A minibinder against a Mor domain protein from Massilia

The target, a Mor transcription activator domain-containing protein from Massilia, poses a familiar chemical problem. Its helices expose aliphatic and aromatic side chains, bordered by charged groups, amides and open loop backbone. A partner has to cover the greasy surface without leaving polar groups stranded away from water. Here that partner is a helical minibinder of 63 residues. All structures and binding effects described are computed predictions, not measurements.

Target sequence: MQNENDIVGAFVNLVGATLGLSVFPPEKQQLIDSMLRMQWGGQEVYVKKSNVDPEARAVEIRAKYNGRNRKELMAEYNISRTQFYLVIKGD

Starting binder: MLSSHELSDETLAVFFEKLETDFRSFMNGIGRGESVADVERRVAAEIRRSAVEAILEVARRNQ

Structure prediction before any mutation:
């Protein structure tokens, strides 16, 4: 994968997905990635994998669920009751 | 919507400037804990607008 699994990489992936590879080929994606990292690279702006990856989010939810905190977890991760139960069942 | 032709160097420079705002919008949405899908949908619209605006801005400069 040419793009990292952090907030800069996630954004560059979004640009490429939005505009298409014909307009925005890998070399231009790398240029933007480099520019953003140079401008923001002195800051701790990396997003947790769980914020951009549904499987990582599911793992965190399962680890935190204690049988009593469904509503709290739904609010924390901004998911529906149906999505929550699918996560727990998909164990 | 955009053709398969590459954007000009001038247009890319303008576009990159606009992308900084779009990136800040992306970071802020993720940092507030908004749904990733909702943030991506909103910011994708901003990215498309930024590309169109960059093209139009350069076109106006060259008239």
């Amino acid at each position: 994968m040419q793009n990292e699994n952090d907030i800069v990489g996630a954004f560059v992936n979004l640009v490429g997905a939005t505009l298409g590879l014909s307009v925005f080929p890998p070399e231009k994606q790398q240029l933007i990635d480099s520019m953003l990292r140079m401008q923001w690279g002195g800051q701790e702006v990396y997003v947790k994998k769980s914020n951009v990856d549904p499987e990582a989010r599911a793992v965190e939810i399962r680890a935190k669920y204690n049988g009593r905190n469904r509503k709290e977890l739904m609010a924390e991760y901004n998911i529906s009751r149906t999505q929550f139960y699918l996560v727990i069942k998909g164990d | 919507m955009l053709s398969s032709h590459e954007l000009s160097d001038e247009t890319l420079a303008v576009f990159f400037e606009k992308l900084e705002t779009d990136f800040r919008s992306f970071m802020n949405g993720i940092g507030r804990g908004e749904s990733v899908a909702d943030v991506e949908r909103r910011v994708a619209a901003e990215i498309r607008r930024s590309a169109v605006e960059a093209i139009l801005e350069v076109a106006r400069r060259n008239q």

The binder meets the target with two helices and an N-terminal loop. Each round edits the incumbent, the best design so far, and is judged against it.

In round 1, when E20Q is modeled, the complex is stabilized. The glutamate rests against target Q39, whereas the glutamine hydrogen-bonds to target W40. A neutral amide is probably easier than a carboxylate to shield from water beside an aromatic ring. The edit is carried forward.

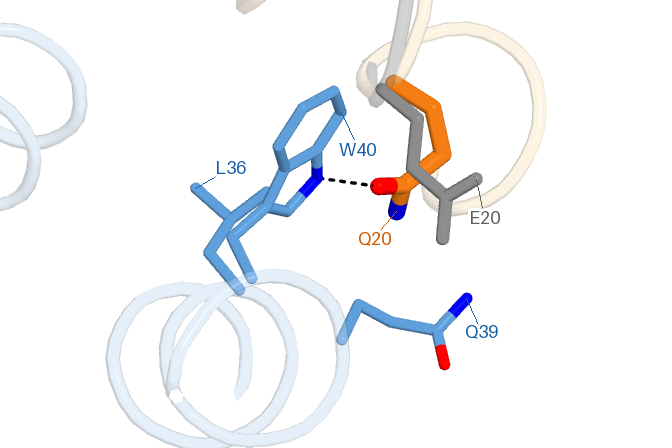
E20Q beside target L36, Q39 and W40, with the old side chain gray, the new one orange and target residues blue. These views use one predicted model apiece and draw its polar contacts as dashes; the discussion ignores those that don't recur across predictions.

In round 2, I30L makes for a binder of about the same predicted strength. Either isomer lies against target I7, so moving the branch point seems to matter little. The incumbent stays.

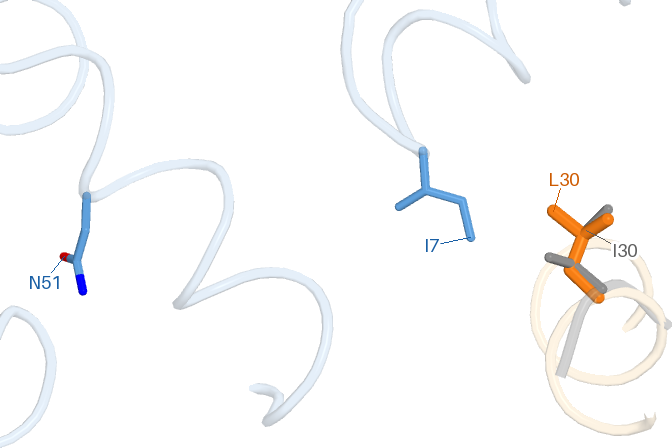
I30L with target I7 and N51.

Should the binder carry L7V, D22E, R24M and I47L, as in round 3, its affinity is expected to hold steady. Binder V7 gains backbone hydrogen bonds to target V23 and K28, while positions 22 and 24 keep their partners, target F11 and W40. Leucine at 47 loses hold of target T18 and L19. Gains and losses may cancel, and none of the edits is kept.

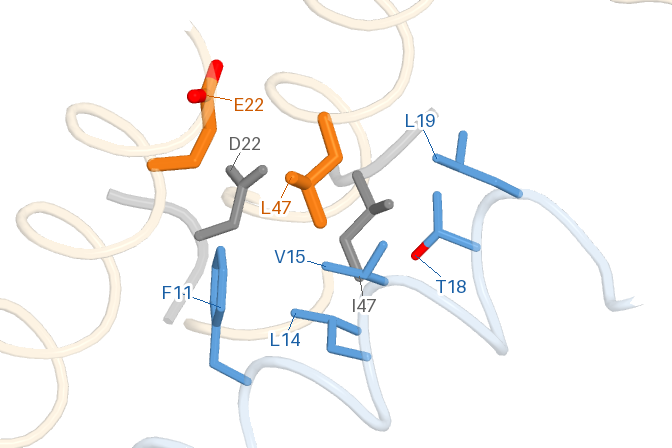
I47L and D22E with target F11, L14, V15, T18 and L19.

With the incumbent as the baseline, round 4's L2W, D22W, F26Y and A44I lower predicted affinity. Binder W22 reaches target V15, Y26 loses target A10, I44 trades target T18 for L14, and W2 finds no lasting partner. The binder shifts, and its E6 loses a salt bridge to target K28. Added bulk may be unseating it, though no single edit can be blamed. The set is dropped.

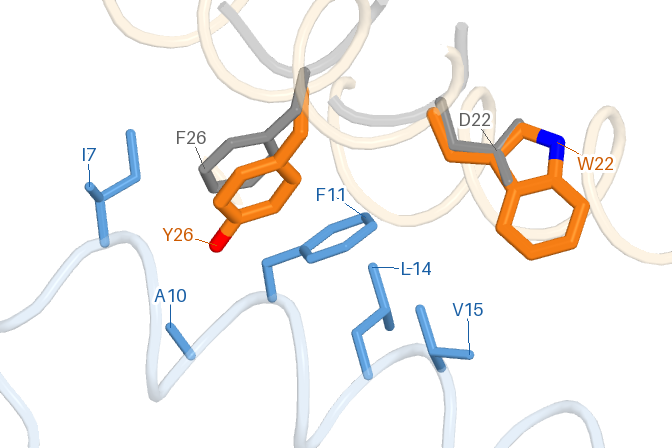
F26Y and D22W with target I7, A10, F11, L14 and V15.

As for L7F, in round 5, the variant is predicted to bind much like the incumbent, which stays. The ring leans on target V23 as the leucine does, finding no new partner, and the salt bridge from binder E6 to target K28 lapses.

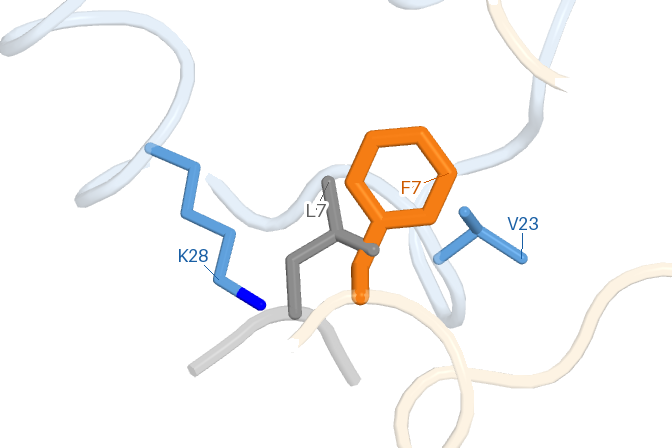
L7F with target V23 and K28.

When S3T, F15V, R24M and I30N are modeled in round 6, the complex is greatly destabilized. The variant cannot be placed reliably, so its contacts are unknown. In the incumbent, F15 covers target V15 and L19 and I30 meets target I7. Shrinking one and making the other polar plausibly removes hydrophobic contact, but these effects are not separated. All are discarded.

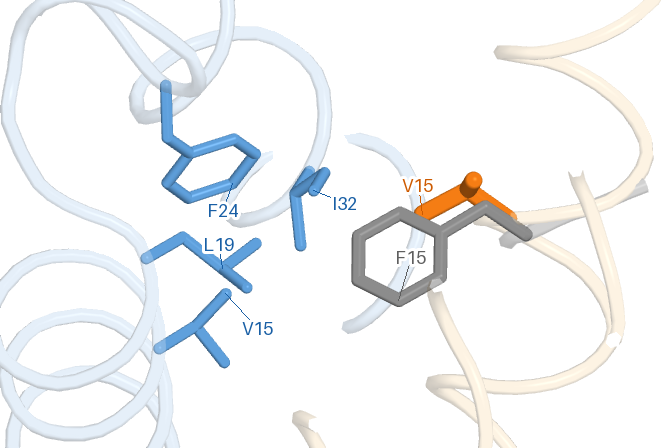
F15V, laid onto the incumbent's pose, with target V15, L19, F24 and I32.

In round 7, M27A makes for an essentially unchanged binder in the prediction. Methionine spans target I7, W40 and V47, while alanine touches only target V45. The contacts do not explain why so much trimming costs so little. M27 remains.

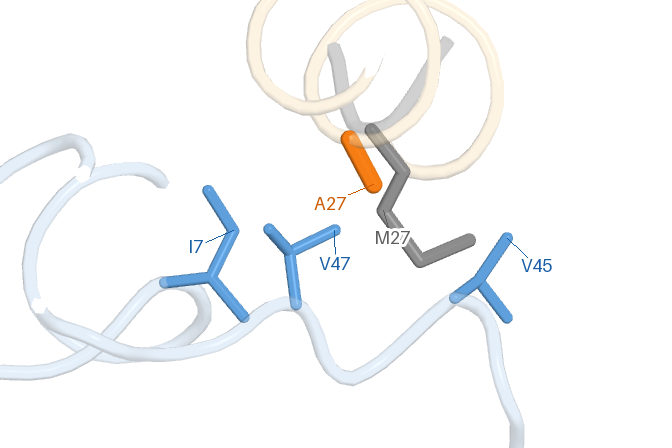
M27A with target I7, V45 and V47.

Should the binder carry round 8's L2A, its computed affinity stays level. Neither side chain settles on the target, which fits a loop position facing solvent. Binder L19 slips from target I32 without evident cost, and the incumbent stands.

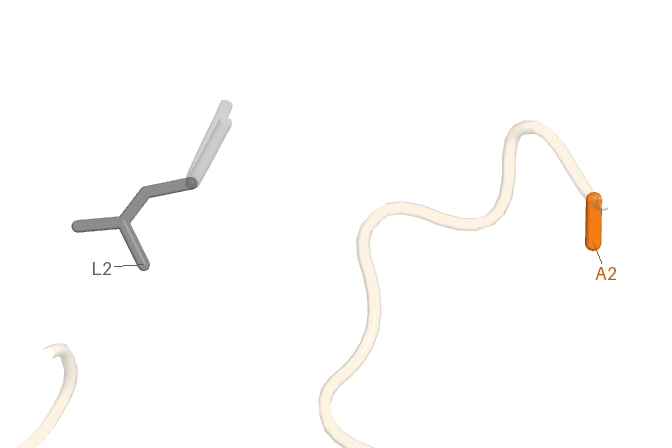
L2A, with no target residue near enough to draw.

Relative to the incumbent, R24Y in round 9 keeps predicted affinity at baseline. Both residues lie against target W40, suggesting that arginine's long chain and flat tip serve that indole about as well as a ring does. R24 is retained.

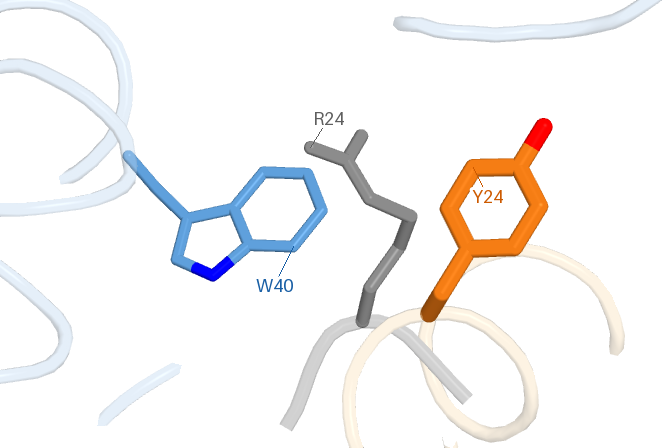
R24Y with target W40.

With R32E, in round 10, the design is predicted to bind more tightly. The arginine touches target Y77, whereas the glutamate has no regular partner. Far away, binder L7 gains a backbone hydrogen bond with target V23. The local contacts do not account for the gain, although the altered charge may act indirectly. The edit joins the incumbent.

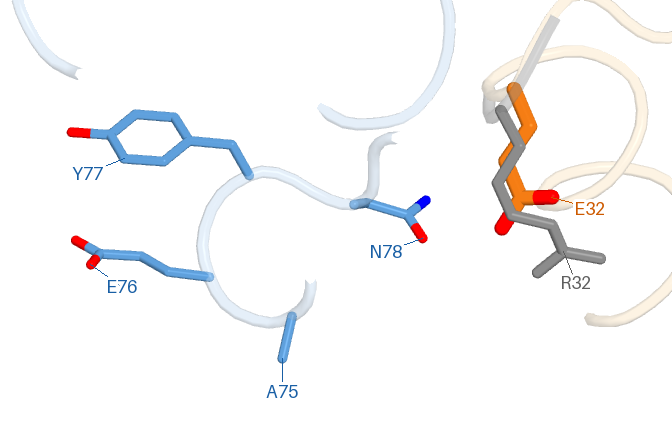
R32E with target A75, E76, Y77 and N78.

When V43A is modeled in round 11, the complex is destabilized. Valine fits against target F11 and L14, but alanine only grazes the latter, and the backbone bond from binder L7 to target V23 also goes. The missing methyl groups probably leave a gap in the hydrophobic packing. V43 stays.

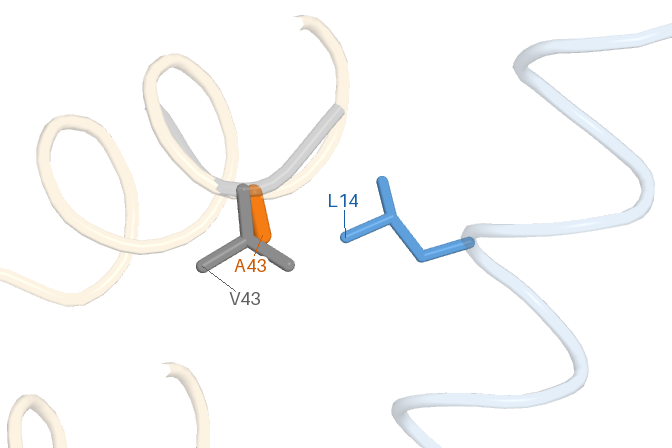
V43A with target L14.

In round 12, S3L makes for a better predicted binder. Serine scarcely reaches target V23, while leucine settles on target L19 and V23. Binder L7 adds a backbone hydrogen bond to target K28, and binder L12 meets target F24. A nonpolar anchor seems to hold the loop against the target, and it is carried forward.

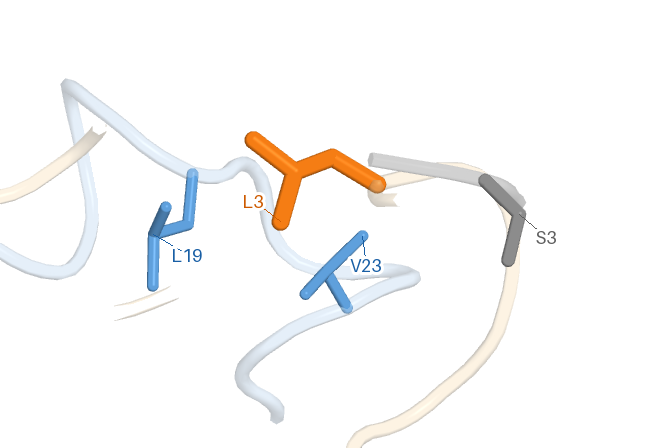
S3L with target L19 and V23.

Should the binder carry F16Y, as in round 13, its affinity is expected to stay about the same. The ring still covers target I32, M35 and L36, and the new hydroxyl hydrogen-bonds to target Q39 and the M35 backbone. Those bonds may only repay the cost of taking the hydroxyl out of water. The incumbent is unchanged.

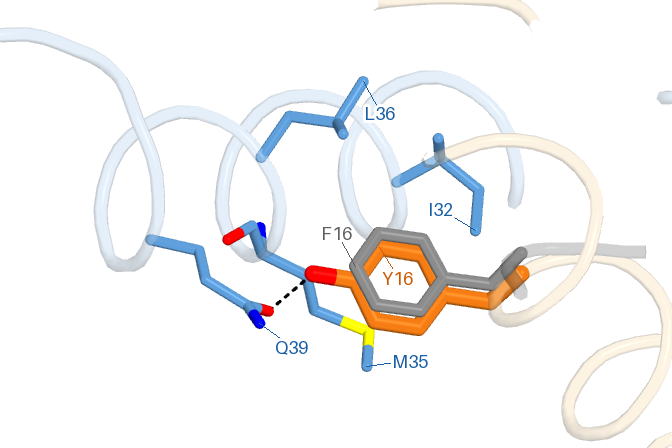
F16Y with target I32, M35, L36 and Q39.

Against the incumbent baseline, E6H in round 14 lowers computed affinity. Histidine still engages target S22 and P25 but gives up the salt bridge to target K28. Binder L3 leaves target L19, and binder L7 loses its backbone bonds. Since round 5 loses the bridge without penalty, the wider loosening of the loop may be what matters. E6 is kept.

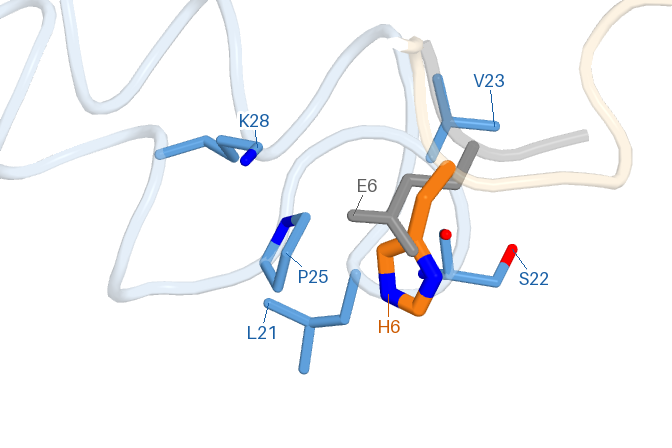
E6H with target S22, V23, P25 and K28.

As for I30L, tried on the present incumbent in round 15, predicted binding is about the same. Isoleucine now rests on target V52, whereas leucine meets target I7 and makes a backbone hydrogen bond to target N51. The exchange appears even and is not adopted.

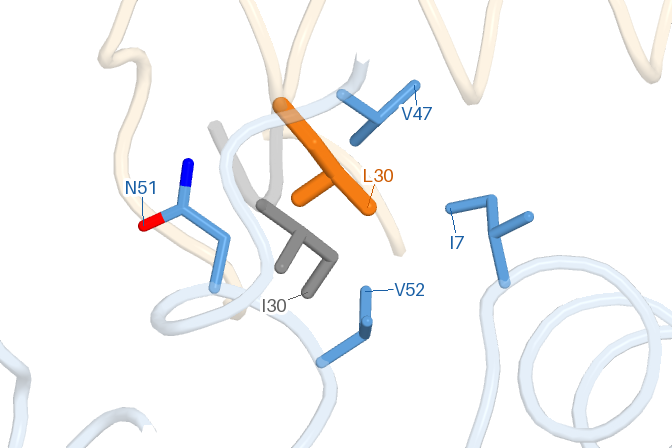
I30L with target I7, V47, N51 and V52.

When M1S, F16Y, I30L and A44S are modeled in round 16, the complex is stabilized. Binder S44 turns a nonpolar contact with target T18 into a hydrogen bond, Y16 bonds to the target M35 backbone, L30 lies on target V47 and N51, and position 1 stays free. Binder Q20 switches its hydrogen bond from target W40 to Q39. F16Y and I30L are each neutral alone, so the serine pairing with threonine is a plausible contributor, but it is never isolated and the edits may cooperate. All four are kept.

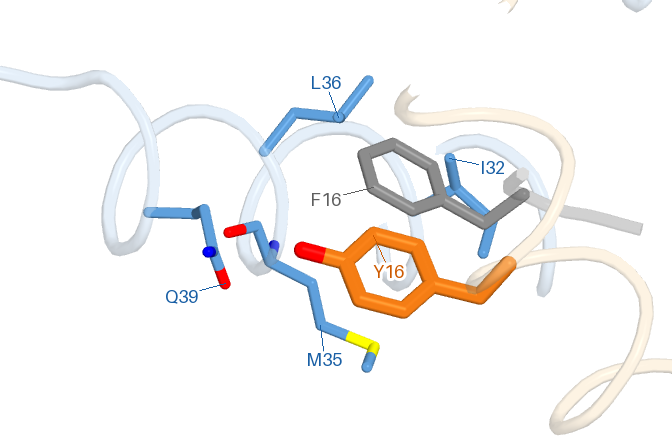
F16Y with target I32, M35, L36 and Q39.

In round 17, E6S, L12F, Y16E and G31A make for a worse predicted binder. Binder F12 adds target L31, and A31 only brushes target V45, Y46 and V47. Binder S6 loses target P25 and the K28 salt bridge, with the loop loosening as in round 14. Binder E16 loses target L36 and the M35 backbone bond, and puts a charge on a greasy patch. Either substitution could outweigh the added packing, and the set is dropped.

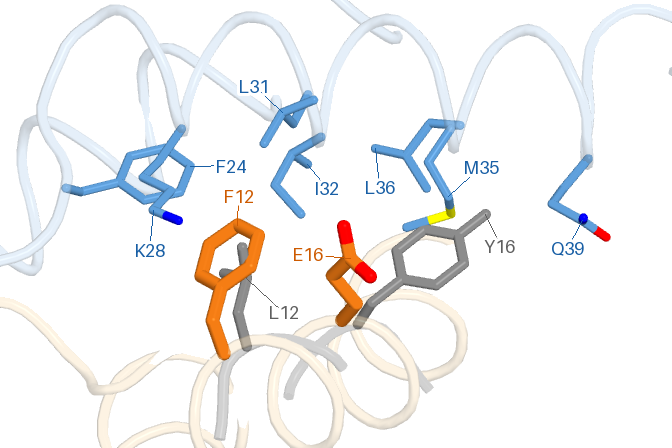
L12F and Y16E with target F24, K28, L31, I32, M35 and L36.

The best design overall is that of round 16, carrying M1S, S3L, F16Y, E20Q, I30L, R32E and A44S. It is predicted to bind far better than the starting binder.

Final binder: SLLSHELSDETLAVFYEKLQTDFRSFMNGLGEGESVADVERRVSAEIRRSAVEAILEVARRNQ

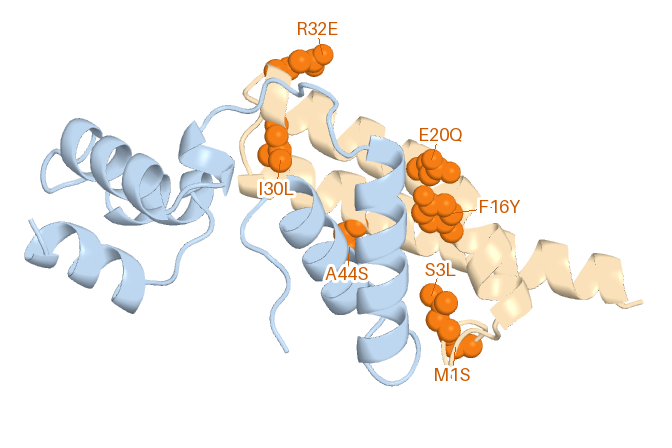
The final complex, with the target pale blue, the binder pale orange and side chains that differ from the start as orange spheres.

The predictions favor a closely fitted hydrophobic center. Binder F23, F26, V43 and I47 cover the target helix bearing I7, F11 and L14, binder F15 covers target V15 and L19, and an aromatic ring at binder position 16 covers target I32, M35 and L36. In the binder's loop, they favor leucine at 3 for target L19 and glutamate at 6 near target K28, with the backbone paired to target S22 and V23. At the rim they favor a neutral amide at binder position 20, glutamate over arginine at 32, and possibly a small hydroxyl at 44. Binder positions 2, 7, 24, 27 and 30 tolerate the single substitutions tried. The changes to avoid are shrinking V43 and replacing E6 and, on the weaker evidence of combined edits, crowding positions 22, 26 and 44, trimming F15, or putting polar residues in place of the ring at 16 or the aliphatic chain at 30.